A nanobody and its variants against a transposon-transfer assisting protein

Our starting design is a nanobody modelled against a transposon-transfer assisting family protein from Eubacteriales, with all three of its CDR loops resting on a patch of target helices and loops.

The target sequence is: MMFTVEEMNLIRAMDHTCRRMAIFDIKTSIPNIEDHELKELCEKALKKISAMTDADFAAIDFAVYEEVEENE

The starting nanobody is: EVQLLESGGGEVQPGGSLRLSCAASGFTFSIFQMHWYRQAPGKQREWVSTISGSGHTSYAESVKGRFTISRDNAKNTLYLQMSSLRAEDTAVYYCARYDLYGDARLVWGQGTLVTVKP

Computed backbone of the complex, before any changes:
Amino acid sequence: MMFTVEEMNLIRAMDHTCRRMAIFDIKTSIPNIEDHELKELCEKALKKISAMTDADFAAIDFAVYEEVEENE
Amino acid sequence: EVQLLESGGGEVQPGGSLRLSCAASGFTFSIFQMHWYRQAPGKQREWVSTISGSGHTSYAESVKGRFTISRDNAKNTLYLQMSSLRAEDTAVYYCARYDLYGDARLVWGQGTLVTVKP
């Protein structure tokens, strides 16, 4: 499953302990989001996460070494 | 714009307690994992604790059993309850959140100083 950069950043910024927790956090958050663009991003990410297996999600490396990865 | 403002720091004696607060604004607080980091004089910033939007917590080994992270999503506020404080806990404490935009950077507050001295 290929996530966009924005989707990766969103998932990284939320609970991504496992696929089921990520789905729960995103799904329960959507009704409370006023920002249309953020809501749409959450819906896109939720759709992709829902379409994969727990094992596929667990294999994704969301970790980032901020000072190394970003070359800021 | 995302803003994080830490408060509650001060001087305490060893074995004492403090509660830090972080007032958040400019984003949908309830959906984001929030973090506490700290930086002691002459050292690099280190991770202390994380709490998810739904309340799942984790802690650095050095603070387990002594610090408790919590949040009040209705008040857009993150907390760190510190107890059994030790000299090595002296640091500037920062709350943080991953940025949605750009290169996955952490967004930091200005920090609040905690000093543990006899």

Every structure and every change in binding described here comes from computation, and none has been checked by experiment. Residues are numbered sequentially along each chain, without an antibody numbering scheme.

In the binder's CDR1, I31 lies against target S29, I33 and L38, F32 touches A13, and Q33 hydrogen bonds to the backbone of A13 and M14. In CDR2, S52 meets target D15, while S54 touches F24 and hydrogen bonds to D25. CDR3 covers target N9, L10, R12 and A13 and reaches E66. We compare each variant with the reference, meaning the best design so far, and carry its replacements forward only if it does better.

Take D103I, in CDR3, where the aspartate has no lasting contact with the target. Would this variant bind more weakly than the reference, or more strongly? Probably neither, as the two are predicted to be roughly equal. Isoleucine finds no steady partner either, so the reference stays.

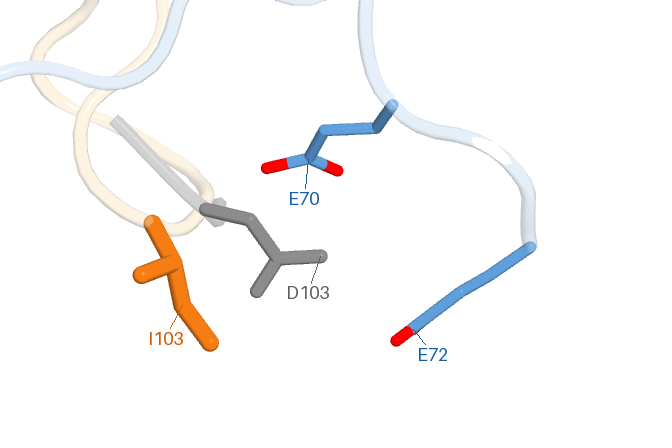
D103I, with the old side chain in gray, the new one in orange, and target E70 and E72 in blue. The close-ups each come from a single predicted structure, whose polar contacts are dashed; only those that persist from model to model count as bonds in the text.

D103H puts histidine in place of the same unengaged aspartate. Can you say whether the binder now attaches better? No, it is predicted to attach about as before. Histidine also stays free of the target, suggesting that this position contributes little.

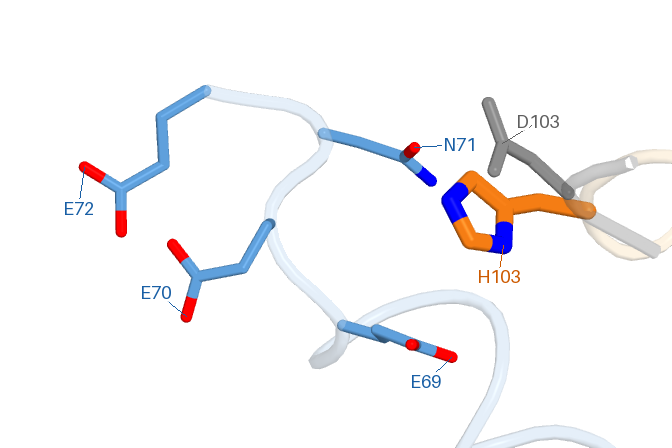
D103H with target E69, E70, N71 and E72.

Y101F removes the hydroxyl from a CDR3 tyrosine that only grazes target N9. What is the predicted effect on binding? None. Phenylalanine brushes N9 just as lightly, so the hydroxyl appears dispensable.

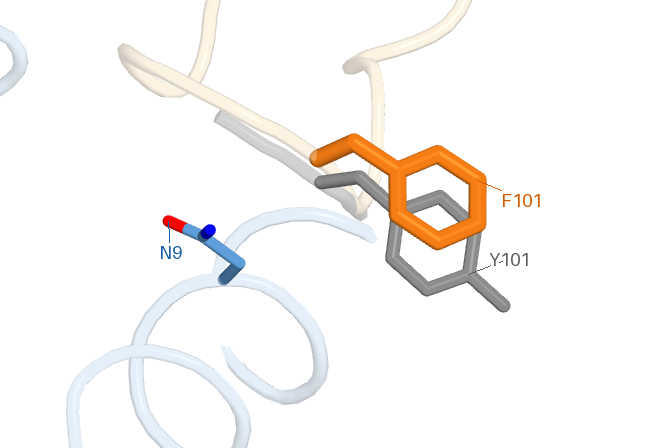
Y101F with target N9.

In CDR3, A104 rests against target R12. What happens when the binder carries A104K? Predicted binding stays level. The lysine gives up that contact and settles on no other, which suggests that the alanine's touch is worth little. We keep A104.

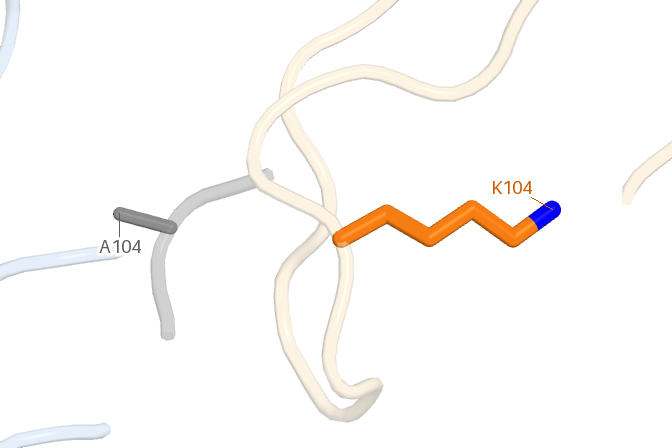
A104K, with the old binder laid onto the new pose and no target residue close enough to draw.

Its neighbour R105 has no stable target partner. If the binder carried R105H, would binding get stronger? Yes, it is predicted to, and this variant becomes the reference. Histidine makes no steady contact in this model either, so the contacts do not explain the gain.

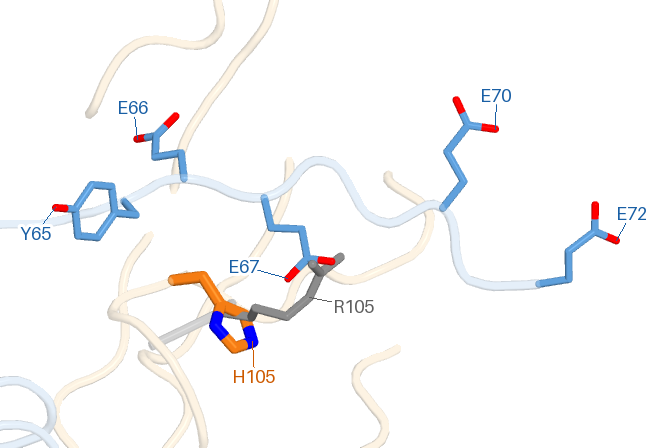
R105H with target Y65, E66, E67, E70 and E72.

Now take Q33L together with Y98R. In CDR1, Q33 pairs its backbone with that of target A13, touches M14 and hydrogen bonds to the M14 backbone. In CDR3, Y98 lies against target R12, A13 and V64. Would the pair bind more weakly or more strongly? More weakly, the prediction says.

L33 keeps the backbone pairing and touches A13 and M14, but loses the bond to M14. R98 touches R12 and A13 and forms a salt bridge with target E66. The binder shifts, and its A104 leaves R12. Putting a nonpolar side chain beside polar backbone may be costly, though we cannot separate the two replacements.

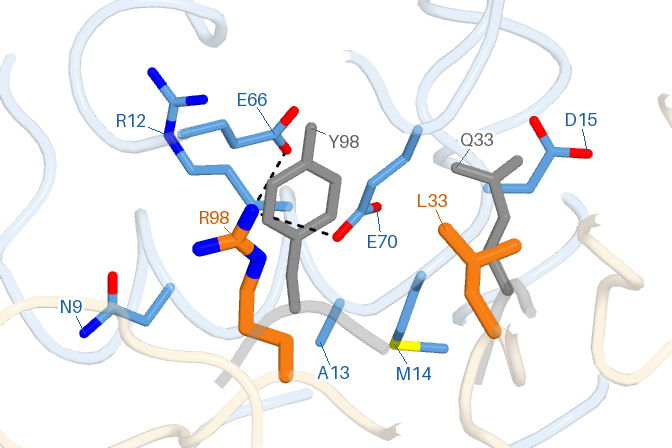
Q33L and Y98R with target N9, R12, A13, M14, D15 and E66.

L106Y changes a CDR3 leucine that leans on target E66. Does the binder attach better afterwards? No, it is expected to attach less well. Tyrosine holds no steady contact. Binder Y98 and L100 gain contacts with target N9, but G102 loses its backbone hydrogen bond to N9 and A104 loses R12. The larger ring seems to disturb how the loop sits.

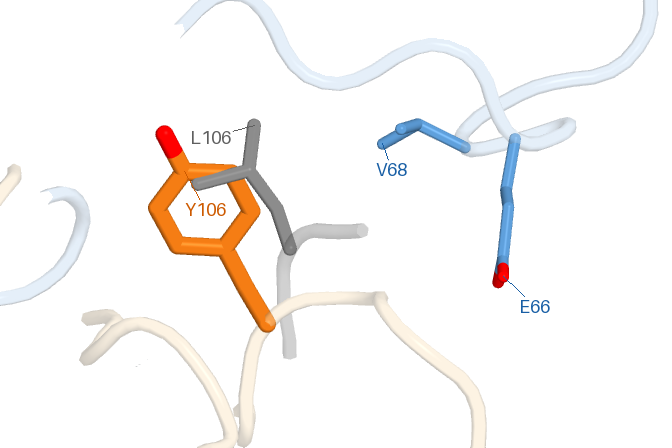
L106Y with target E66 and V68.

G102L gives a side chain to the CDR3 glycine whose backbone bonds to target N9. Which word describes the predicted consequence for binding? Decline. The variant cannot be placed reliably on the target, so we have no new contacts to read. Glycine fits tight spaces and allows unusual backbone angles, and the loop may need either property here.

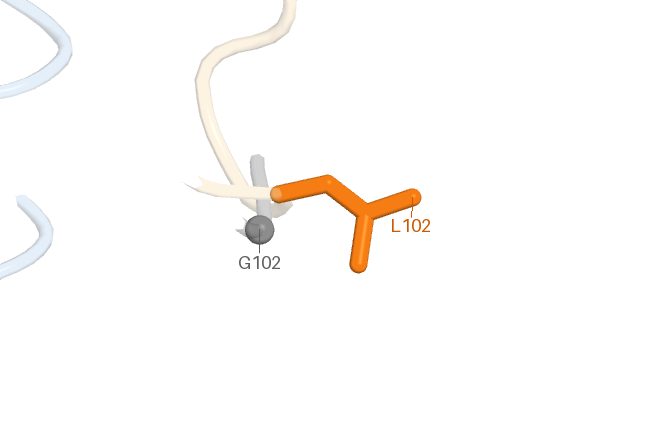
G102L, with no target residue near enough to be shown.

Over in CDR2, H56 touches target M21. What happens to binding with H56R? It is predicted to improve, and this variant becomes the reference, with H105 retained. Arginine keeps the M21 contact and adds salt bridges to target D15 and D25. Its long, positively charged side chain probably suits a spot where acidic groups lie beside a methionine.

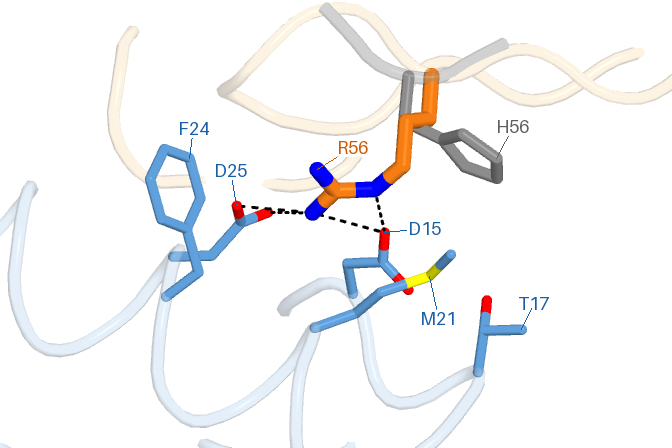
H56R with target D15, T17, M21, F24 and D25.

Consider Q33D with Y98N. In the reference, Q33 bonds to the backbone of target A13 and M14, and Y98 covers R12 and A13. Would these replacements strengthen binding? No, it is predicted to weaken greatly. No dependable bound arrangement emerges. Both side chains become shorter and may fail to reach their partners, but either could be responsible.

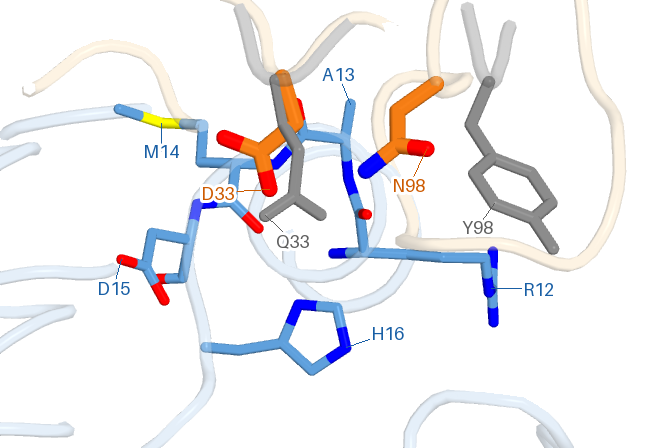
Q33D and Y98N, laid onto the earlier design's pose, with target R12 through H16.

Y98L alone exchanges that ring over target R12 and A13 for a branched hydrocarbon. Weaker or stronger? Weaker, by the computation. Leucine touches target N9 and V64 as well as R12 and A13. The binder moves, its Q33 gaining contacts with R12 and A13 and its R56 a hydrogen bond to T17, while A104 loses a contact with target Y65. These changes do not readily explain the decline, and they show that added contacts need not mean a better design.

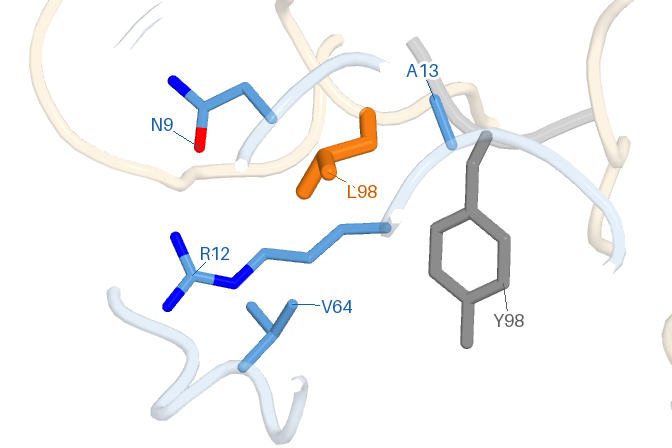
Y98L with target N9, R12, A13 and V64.

Q33R puts a long, charged side chain where glutamine bonds along target A13 and M14. Would you say the binder attaches better? No, it is predicted to attach far less well. Arginine keeps those bonds, adds one to the R12 backbone and touches A13, M14 and D15. Yet the binder shifts: its Y98 trades target R12 for Y65, and A104 loses Y65. Perhaps arginine is too large to fit without displacing CDR3.

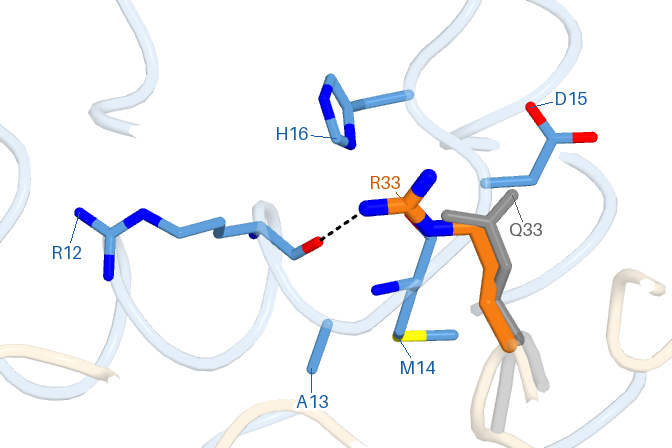
Q33R with target R12, A13, M14, D15 and H16.

R56F comes paired with L100T. R56 forms salt bridges with target D15 and D25 and touches M21, while L100, in CDR3, lies against target L10 and bonds to N9 through its backbone. The predicted consequence? Decline, and a large one. The model offers no trustworthy placement. Phenylalanine cannot make salt bridges and threonine offers less nonpolar surface than leucine, so either loss, or both, may matter.

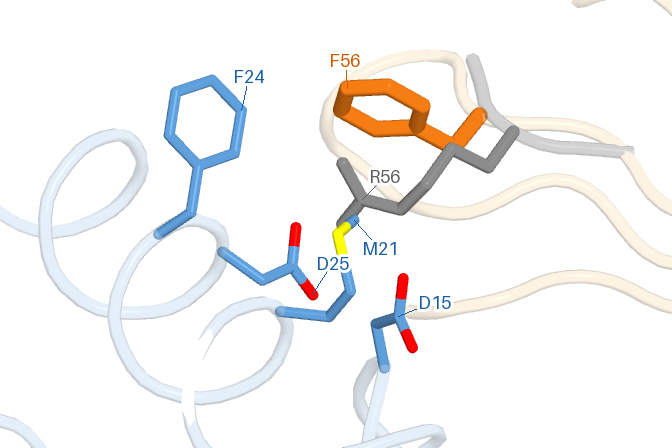
R56F with target D15, M21, F24 and D25.

In CDR1, F32 sits against target A13. What becomes of binding with F32L? It is predicted to deteriorate. Leucine still touches A13, and binder Q33 even gains a contact with target D15. The contacts give no clear reason, although the broad ring may fill the space or support the loop better.

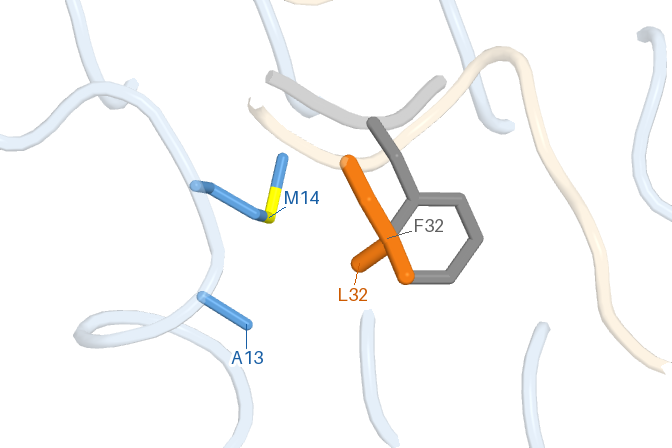
F32L with target A13 and M14.

Now combine Q33T with Y98R, replacing the glutamine along target A13 and M14 and the tyrosine over R12 and A13. Would binding get stronger? Yes, according to the prediction, and both replacements join R56 and H105 in the reference.

T33 keeps the A13 backbone pairing and the M14 contact, and hydrogen bonds to the backbone of target D15. R98 lies along R12, A13 and V64 and forms a salt bridge with E66. As the binder resettles, its S54 gains target F24, and A104 gains N9 while losing Y65. Recall that Y98R fares worse alongside L33, despite the same salt bridge. That suggests a small polar residue at 33 matters, but the earlier variant also lacks R56, and neither replacement is tested alone.

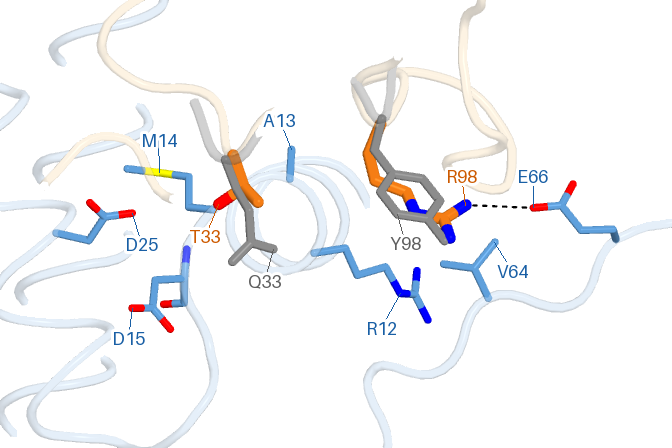
Q33T and Y98R with target R12, A13, M14, D15, V64 and E66.

G102Y places an aromatic ring on the glycine that bonds to target N9. Would this variant bind more weakly than the reference, or more strongly? Far more weakly, the computation suggests. As with leucine, no reliable complex is found, which fits the idea that this part of CDR3 needs glycine's small size or flexibility.

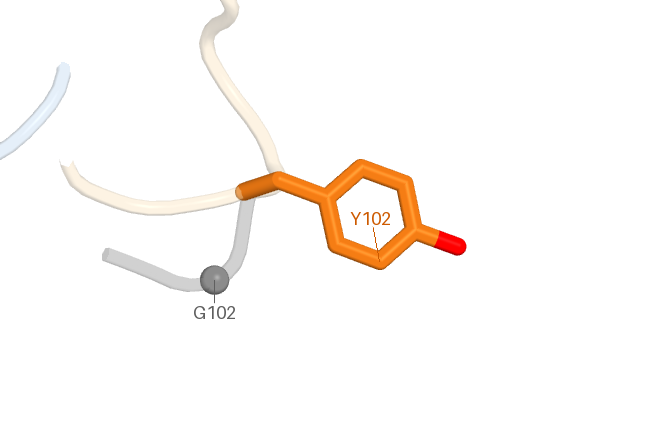
G102Y, with no target residue within drawing distance.

Take T33G with L100R. T33 engages target A13, M14 and D15, and L100 meets N9 and L10. Can you tell whether the binder attaches better? No, it is expected to attach far less well, and its position on the target is uncertain. Glycine removes the threonine's hydroxyl, and arginine puts a charge where leucine meets nonpolar L10. Both are plausible costs, which this variant cannot tell apart.

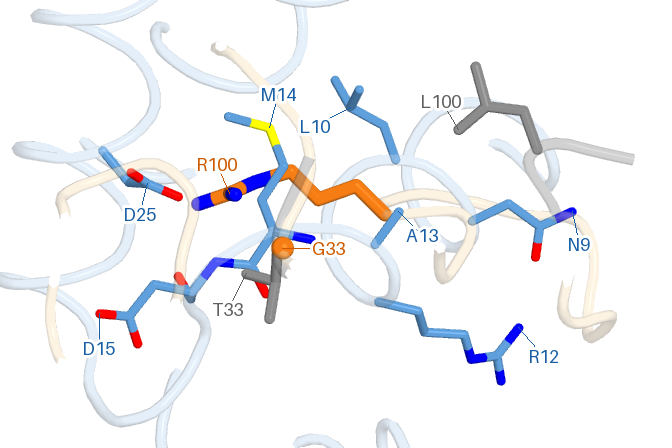
T33G and L100R, laid onto the earlier design's pose, with target N9, L10, A13, M14 and D15.

The best design overall therefore carries Q33T, H56R, Y98R and R105H. It is predicted to bind far better than the start, with moderate confidence in the modelled interface.

Its sequence is: EVQLLESGGGEVQPGGSLRLSCAASGFTFSIFTMHWYRQAPGKQREWVSTISGSGRTSYAESVKGRFTISRDNAKNTLYLQMSSLRAEDTAVYYCARRDLYGDAHLVWGQGTLVTVKP

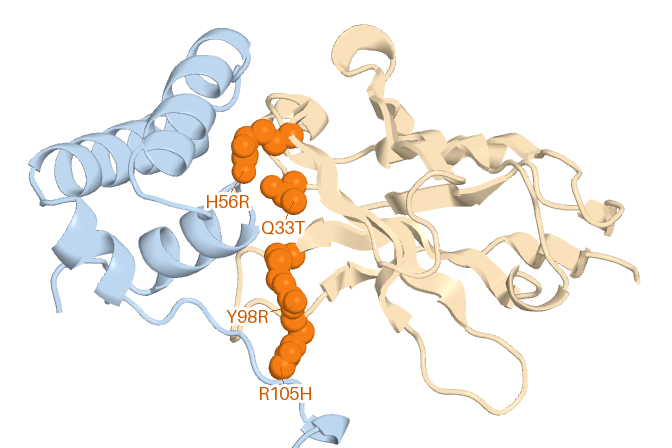
The whole final complex, with the target in pale blue, the binder in pale orange and the side chains that differ from the start as orange spheres.

So what does this target want from a binder? The predictions favor a close fit along target A13 to D15, with binder position 33 pairing backbone to backbone and offering a neutral, polar side chain. Threonine there with arginine at 98 is the best combination tried. They also favor partners for the target's acidic residues. In the final model, binder R56 forms a salt bridge with D15 while touching M21, S54 hydrogen bonds to D25, and E66 receives a salt bridge from R98 and a hydrogen bond from H105.

Around these polar contacts, the predictions favor keeping the binder's aromatic F32, glycine at 102 and leucine rather than tyrosine at 106. Nonpolar L100 also looks worth keeping against target L10, though it is only ever changed alongside another residue. Positions 101, 103 and 104 tolerate the replacements tried, without gain. The changes to avoid, on these predictions, are bulk at 102, arginine at 33, leucine at 32 or 98, and paired replacements that strip away the polar groups or nonpolar fit supplied by 33, 56, 98 and 100.